The target was an EVE domain-containing protein.

Target sequence: MPYAIKAEIEDPQAETFVFAAQKTMYGGKHIAEGDVVYLFASENEGGQGLVARGVVTSSEATPRRPDLERQTPRASVSVRRTALATRRLGRDELKRFKDWQDGRPETELNFKFYRQATNKIIGVSDKASEFLDSFF

Starting nanobody sequence, numbered sequentially: QLQLVETGGGLVKPGGSLRLSCVVSGFTIRWRLWAWVRQAPGKELEWVSDILGVDGTTYYADSVKGRFTISTDNAKNTLYLQMSSLKPEDTAVYYCARALRIRGLSYDYWGQGTQVTVSS

The predicted pose of the binder on its target:
Amino acid sequence: MPYAIKAEIEDPQAETFVFAAQKTMYGGKHIAEGDVVYLFASENEGGQGLVARGVVTSSEATPRRPDLERQTPRASVSVRRTALATRRLGRDELKRFKDWQDGRPETELNFKFYRQATNKIIGVSDKASEFLDSFF
Amino acid sequence: QLQLVETGGGLVKPGGSLRLSCVVSGFTIRWRLWAWVRQAPGKELEWVSDILGVDGTTYYADSVKGRFTISTDNAKNTLYLQMSSLKPEDTAVYYCARALRIRGLSYDYWGQGTQVTVSS
Repeated sequence: MPYAIKAEIEDPQAETFVFAAQKTMYGGKHIAEGDVVYLFASENEGGQGLVARGVVTSSEATPRRPDLERQTPRASVSVRRTALATRRLGRDELKRFKDWQDGRPETELNFKFYRQATNKIIGVSDKASEFLDSFF
Repeated sequence: QLQLVETGGGLVKPGGSLRLSCVVSGFTIRWRLWAWVRQAPGKELEWVSDILGVDGTTYYADSVKGRFTISTDNAKNTLYLQMSSLKPEDTAVYYCARALRIRGLSYDYWGQGTQVTVSS
């Protein structure tokens, strides 16, 4: 399963990225070293969506808080960039895909990243990853 | 279920060439880091090469640089190791593996291996 991260990204051209204690959803908690990952610069923090593709170079689960029965798992990951996006893909392109059961990769990405605009690590389908690859 | 099957090993004279293949089923090779590793008789595992399935980015051990080439065919879900200028010290069982770390000895799935013997 490939993965994607939407987070604050100060330098979209960086060769390496570090993401501390990110929420994980939609299978994102299983992100590990060697996984392919797509990076989205959060529009709420001034980004424009898809910026990079890379490989996870370290991954560490954040310890659970003992005072909470229910808590979203979190992970810290480092990523080495392998490619920069060559076309724009973000909130403006994805938010119109709202037929949640149409099986489209755009709809999957909109649901996982933009229906709730919180920063997070997600698992993505093979179909969504192939779609994302068309932007590199 | 993920399976990795190596083929292409054999007996070859020094200076010869072989091409190893690793057919992967149960997982799309495009989405991970993959490796060739080898183990000579009585020796520890030795990392040989890595490749990132999505874009073909490669890494090589110093002992094989310029002689070995790792590659993928994503349409066939297959990794390759083209070995040239083979030496007796390349004699080993060669494994393909799903890698957890670039240039590291950390893998979560392995093939059964294929024997390469370089001898005059």

All structures and binding effects described here were predicted by computation, and none was measured experimentally.

## Design 1: L52Y

In the starting nanobody, the first parent, L52 of CDR2 packed against target V36, V55 and T82. The mutation L52Y was predicted to be harmful and was not kept. No reliable binding pose emerged, possibly because the tyrosine ring was too large for a site that had accommodated leucine.

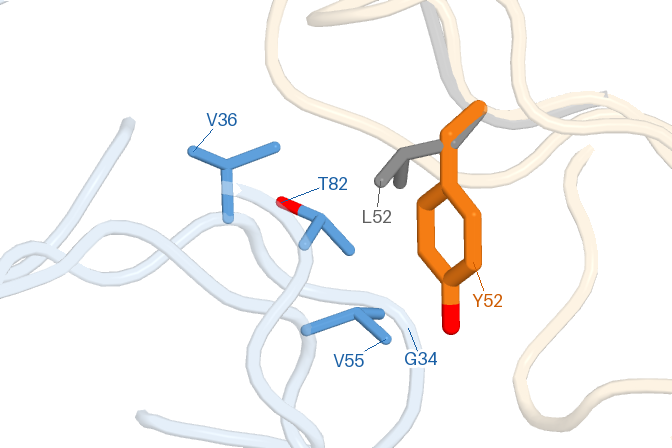
L52Y overlaid on the parent's pose, with the old side chain in gray, the new one in orange and target G34, V36, V55 and T82 in blue. Here and below, any dashes link polar atoms that lie close in one sampled model; the text follows the consensus of the predictions, so the two can differ.

## Design 2: L52I+T57I

This design replaced the same leucine, which touched target V36, V55 and T82, together with CDR2 residue T57, which had no consistent partner. It was superior by the score and became the parent. Binder I52 contacted only target V55, while I57 took over the packing against T82. Two branched aliphatic side chains may have covered this patch better than one, although their contributions were not separated.

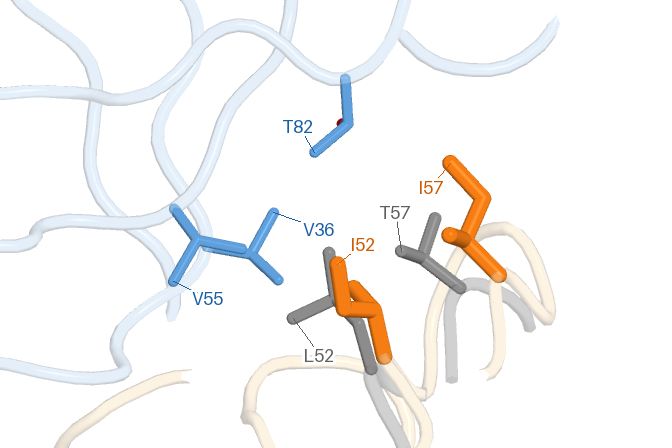
L52I+T57I beside target V36, V55 and T82.

## Design 3: W31D

W31 in CDR1 lay against target P2, D126, S129 and E130, hydrogen-bonded to D126 and paired its backbone with that of V36. Aspartate here was predicted to be severely damaging, and the complex could not be modelled with confidence. The mutation probably removed a broad packing surface while bringing a negative charge close to the target's acidic helix.

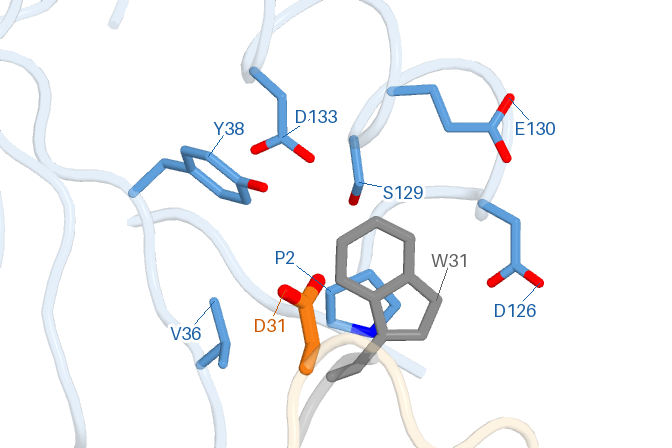
W31D placed on the parent's pose, near target P2, V36, D126, S129 and E130.

## Design 4: L33Y

Binder L33, in CDR1, rested on target G34 and shared a backbone hydrogen bond with it. L33Y was expected to hurt binding greatly. The variant had no dependable pose. Backbone pairing holds two chains close together, which may have left too little room for an aromatic ring.

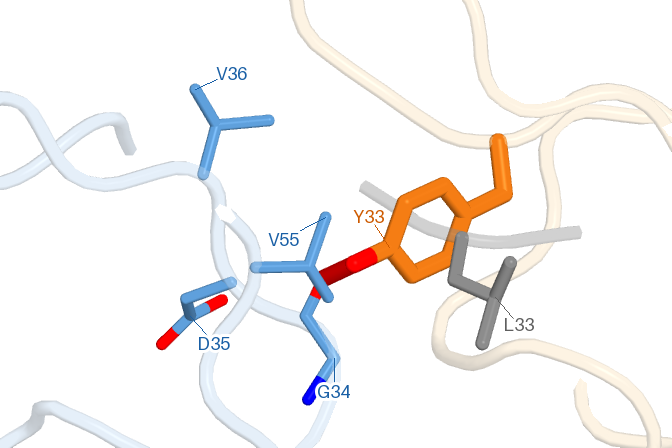
L33Y with target G34, D35, V36 and V55.

## Design 5: L100I

L100 in CDR3, which packed against target E33 in the parent, was exchanged for its isomer isoleucine. The result was inferior by the score. I100 still touched E33, but binder L33 no longer packed against target G34. Branching nearer the backbone may have disturbed the fit of the neighbouring CDR1 loop.

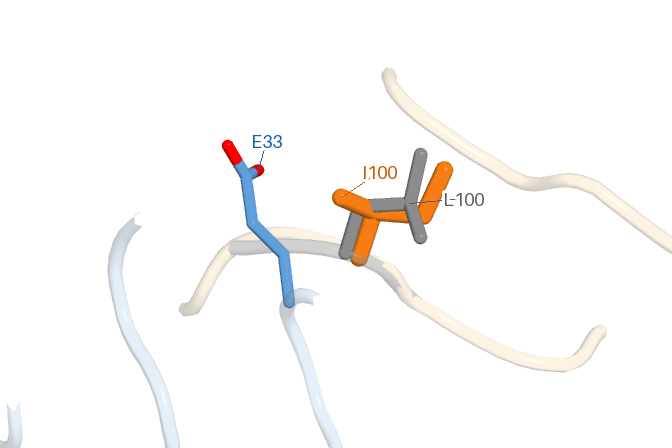
L100I next to target E33.

## Design 6: R32A

R32 in CDR1 formed a salt bridge with target D35, packed against G34 and D35, and hydrogen-bonded to the backbone of E33. Truncation to alanine was predicted to be very harmful. No convincing complex was obtained, presumably because a methyl group offered neither the charge nor the reach for these interactions.

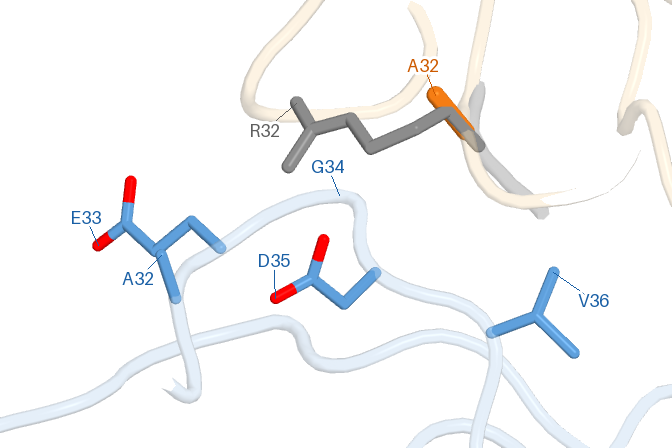
R32A superimposed on the parent's pose, alongside target E33, G34 and D35.

## Design 7: L100R

Arginine was introduced at binder position 100, where leucine had packed against target E33. This mutation was predicted to be highly advantageous and was carried forward with L52I+T57I. R100 formed a salt bridge with E33 and a backbone-to-backbone hydrogen bond with target G34. The gain likely came from giving the glutamate an oppositely charged partner and securing CDR3 to the adjacent main chain.

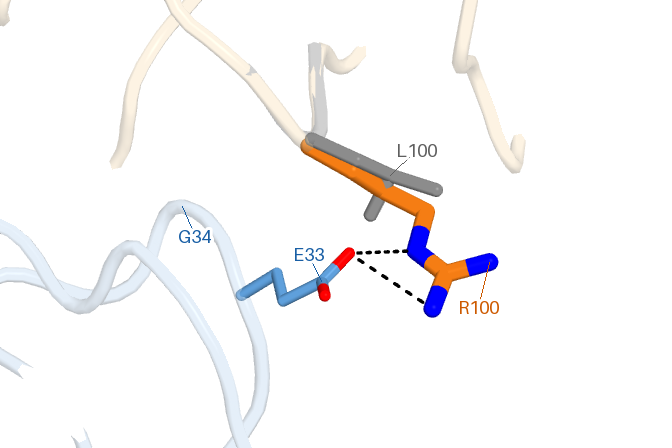
L100R beside target E33 and G34.

## Design 8: R32N+I102E

In the new parent, binder R32 engaged target E33, G34 and D35, and I102 in CDR3 leaned on target R80. Together, R32N+I102E were expected to hurt substantially, and the pose became uncertain. Glutamate might in principle have paired with R80, but the short, neutral asparagine could not keep the salt bridge to D35. That loss was a plausible cause, though neither mutation was tested alone.

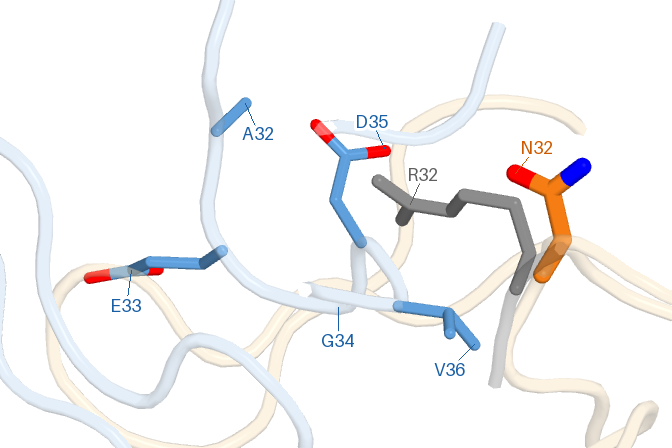
R32N overlaid on the parent's pose, with target E33, G34 and D35.

## Design 9: L33Y+V54Q

These mutations altered binder L33, the partner of target G34, and V54 in CDR2, which packed against target V36 and R53. The design was far inferior by the score and lacked a reliable pose. L33Y alone had already been very unfavorable in an earlier parent, so the cost, if any, of a polar glutamine at position 54 remained unknown.

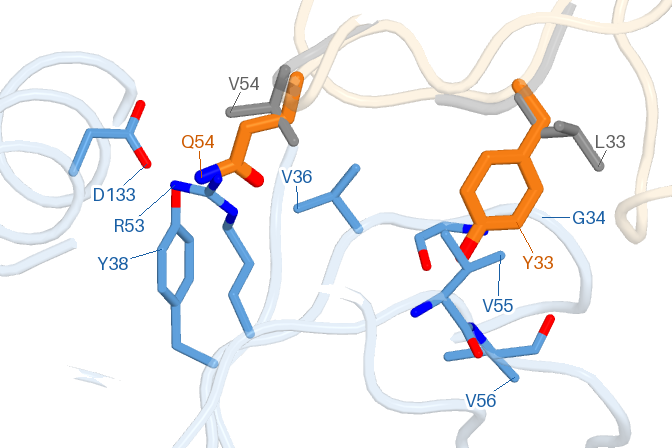
L33Y+V54Q placed on the parent's pose, near target G34, V36, R53 and V55.

## Design 10: W31Y+I52N

Binder W31 contacted target P2, V36 and the helical residues D126, S129, E130 and D133, while binder I52 touched target V55. Replacing them with tyrosine and asparagine was predicted to be strongly damaging. New contacts could not be assigned with confidence. A smaller ring on the helix and a polar amide against valine could each have contributed.

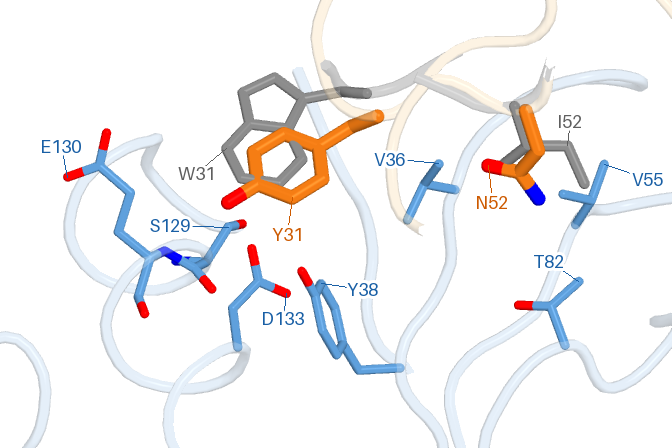
W31Y+I52N superimposed on the parent's pose, with target V36, V55, T82, S129, E130 and D133.

## Design 11: R100Y

Binder R100 held a salt bridge to target E33 and a backbone hydrogen bond to G34. Tyrosine in its place was predicted to be markedly harmful. Y100 packed against E33 but made neither polar interaction, and binder R32 lost its packing on target D35. As with leucine and isoleucine, uncharged contact appeared to be a poor substitute for an ion pair.

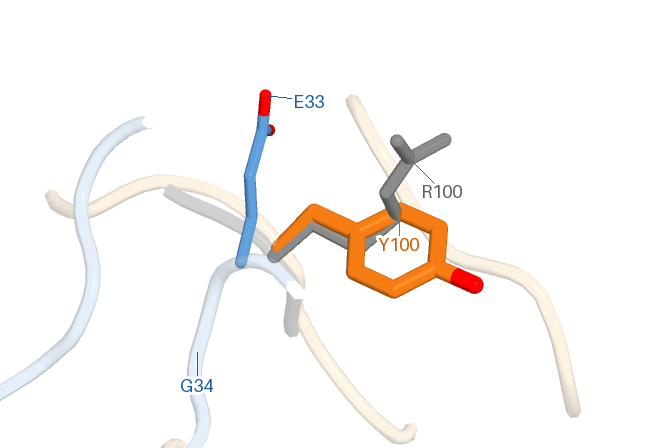
R100Y next to target E33 and G34.

## Design 12: W31A+R100L

W31A removed the binder ring that spanned target P2 and the acidic helix, and R100L restored the starting leucine in place of the arginine bonded to target E33 and G34. By the score, this combination was greatly inferior. It yielded no trustworthy pose. Leucine had already ranked well below arginine at position 100, and losing the indole probably added to the penalty.

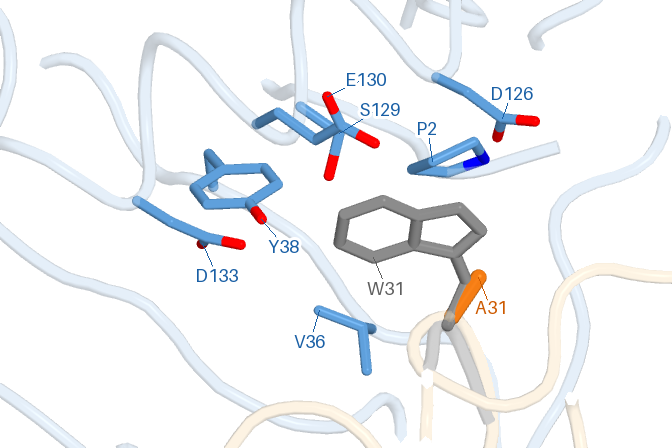
W31A among target P2, V36, D126, S129, E130 and D133.

## Design 13: R32P

Proline replaced binder R32, which had bridged to target D35 and also contacted E33 and G34. The change was expected to hurt severely, and no well-defined complex resulted. Proline may have distorted CDR1, but the similar outcome with alanine suggested that losing the arginine side chain was explanation enough.

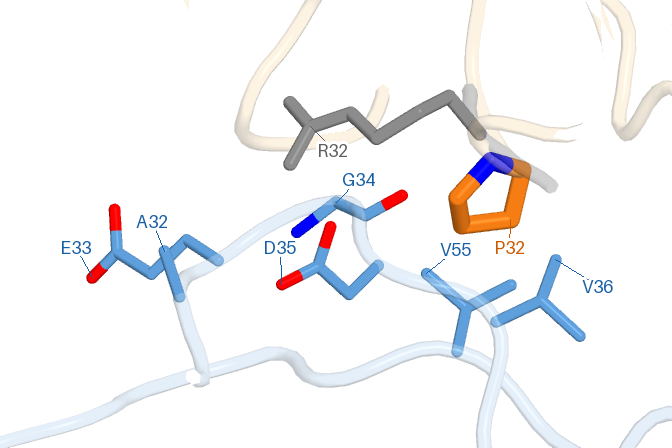
R32P overlaid on the parent's pose, near target E33, G34, D35 and V36.

## Design 14: W31F

Binder W31, which packed across target P2 and the helix and hydrogen-bonded to D126 and V36, was changed to phenylalanine. This was predicted to be damaging, though less so than the other designs mutated here. F31 kept the backbone bond to V36 and the packing on P2, D126 and S129, and it also reached target M1. Contacts with E130 and D133 disappeared, as did the hydrogen bonds to D126 from both position 31 and binder T28. The phenyl ring seemed only a partial replacement, lacking the indole's breadth and its NH donor.

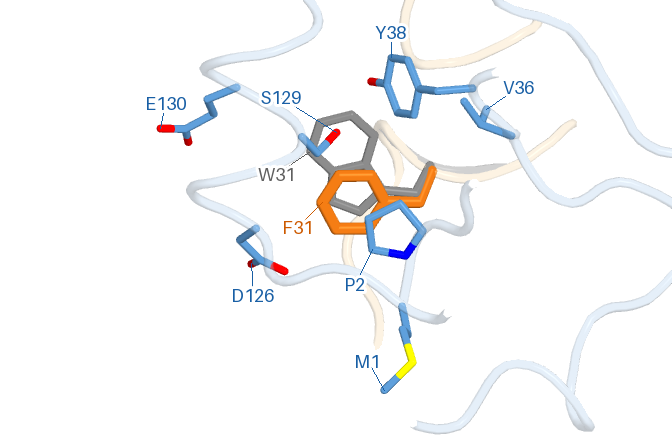
W31F with target M1, P2, V36, D126, S129 and E130.

## Design 15: T28A

T28 in CDR1 formed a hydrogen bond with target D126. Its mutation to alanine was predicted to be harmful. A28 made no persistent contact with the target, which suggested that the threonine hydroxyl had helped to hold the loop against the helix.

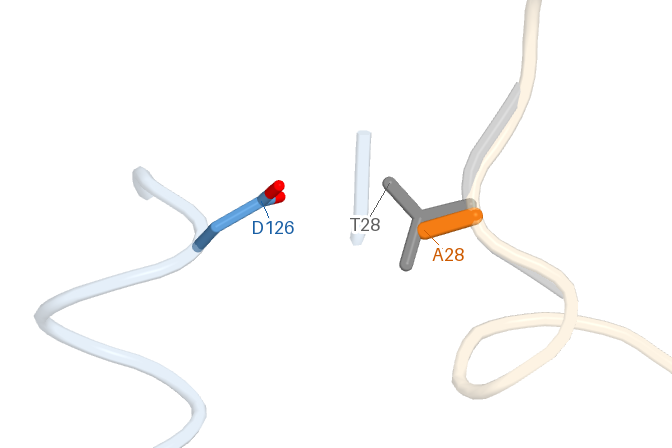
T28A beside target D126.

## Design 16: I52Y

Tyrosine was placed at binder position 52, this time replacing the isoleucine that touched target V55. The design was much inferior by the score, and its binding mode was unresolved. Together with L52Y, this pointed to a site better suited to a compact aliphatic group than to a long, hydroxyl-bearing ring.

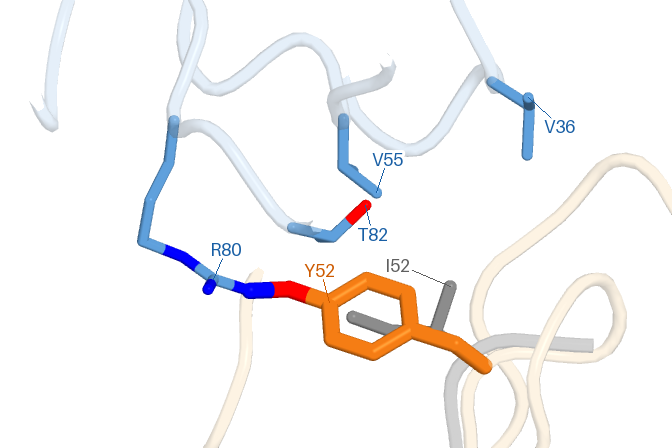
I52Y near target V36, V55, R80 and T82.

## Design 17: R30L+R100Y

Binder R30, in CDR1, formed a salt bridge with target D133, and binder R100 formed another with E33 while bonding to the G34 backbone. Replacing both was predicted to be very damaging. No credible pose was found, consistent with the loss of positive charge opposite two acidic sites. Because R100Y alone carried a large penalty, the share due to R30L could not be judged.

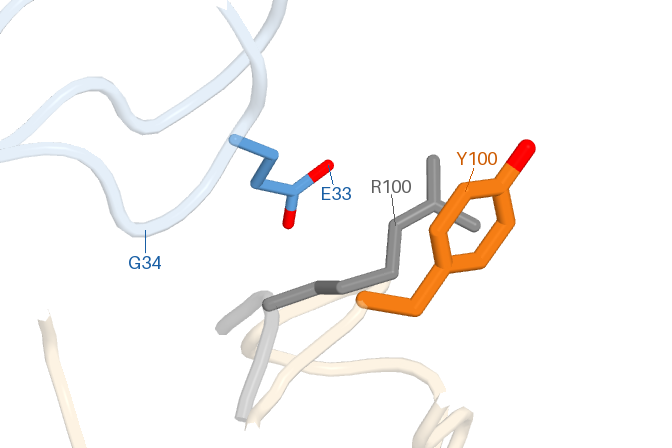
R100Y with target E33 and G34.

## Design 18: L33H

Histidine was substituted for binder L33, which lay against target G34 and paired with its backbone. L33H was expected to hurt considerably, and the nanobody could not be placed reliably. Like tyrosine, histidine has a flat, partly polar ring, which may have fitted this close approach less well than leucine.

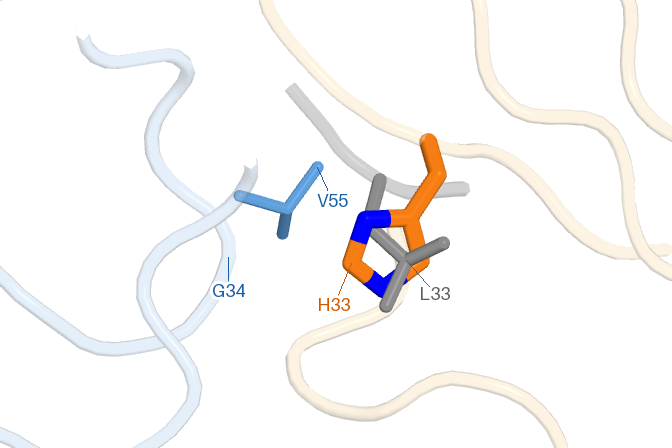
L33H beside target G34 and V55.

## Overall result and target preferences

The best design was Design 7, which carried L52I+T57I+L100R. It was far superior to the starting nanobody by the score, and its interface was modelled with confidence.

Final sequence: QLQLVETGGGLVKPGGSLRLSCVVSGFTIRWRLWAWVRQAPGKELEWVSDIIGVDGITYYADSVKGRFTISTDNAKNTLYLQMSSLKPEDTAVYYCARARRIRGLSYDYWGQGTQVTVSS

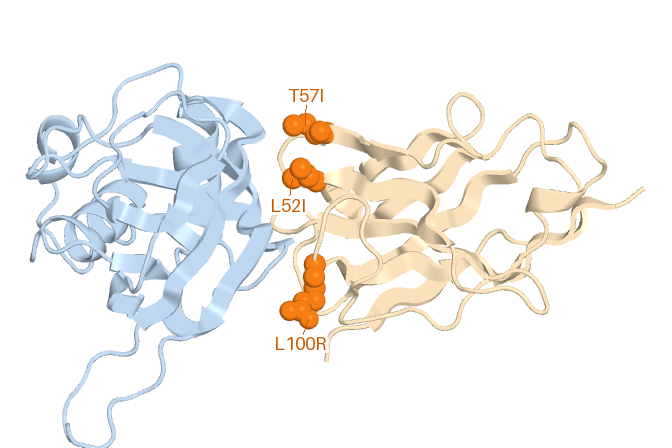
The whole final complex, with the target in pale blue, the binder in pale orange and the side chains that differ from the start as orange spheres.

The predictions favored a binder that met the target's acidic residues with arginine: R32 at target D35, and R100 and R101 at target E33, with R30 at target D133. Single mutations supported the need for R32 and R100, whereas the roles of R30 and R101 rested mainly on modelled contacts. Against the target helix, the preferred residues were tryptophan at binder position 31, for its broad ring and hydrogen bond, and threonine at position 28, as a further partner for D126. Backbone hydrogen bonds from binder W31, L33 and R100 tied the loops to the target strand at V36 and G34.

Elsewhere, the predictions favored medium-sized aliphatic side chains: leucine at binder position 33, and the I52 and I57 pair over target V55 and T82. The modelled interface also included binder V54 against target V36 and R53, binder I102 against target R80, and a hydrogen bond from binder D55 to target T82, although none of these was tested in isolation. The changes to avoid, according to the predictions, were neutral residues at binder positions 32 and 100, smaller or acidic residues at 31, loss of the hydroxyl at 28, tyrosine or histidine at 33, and tyrosine at 52.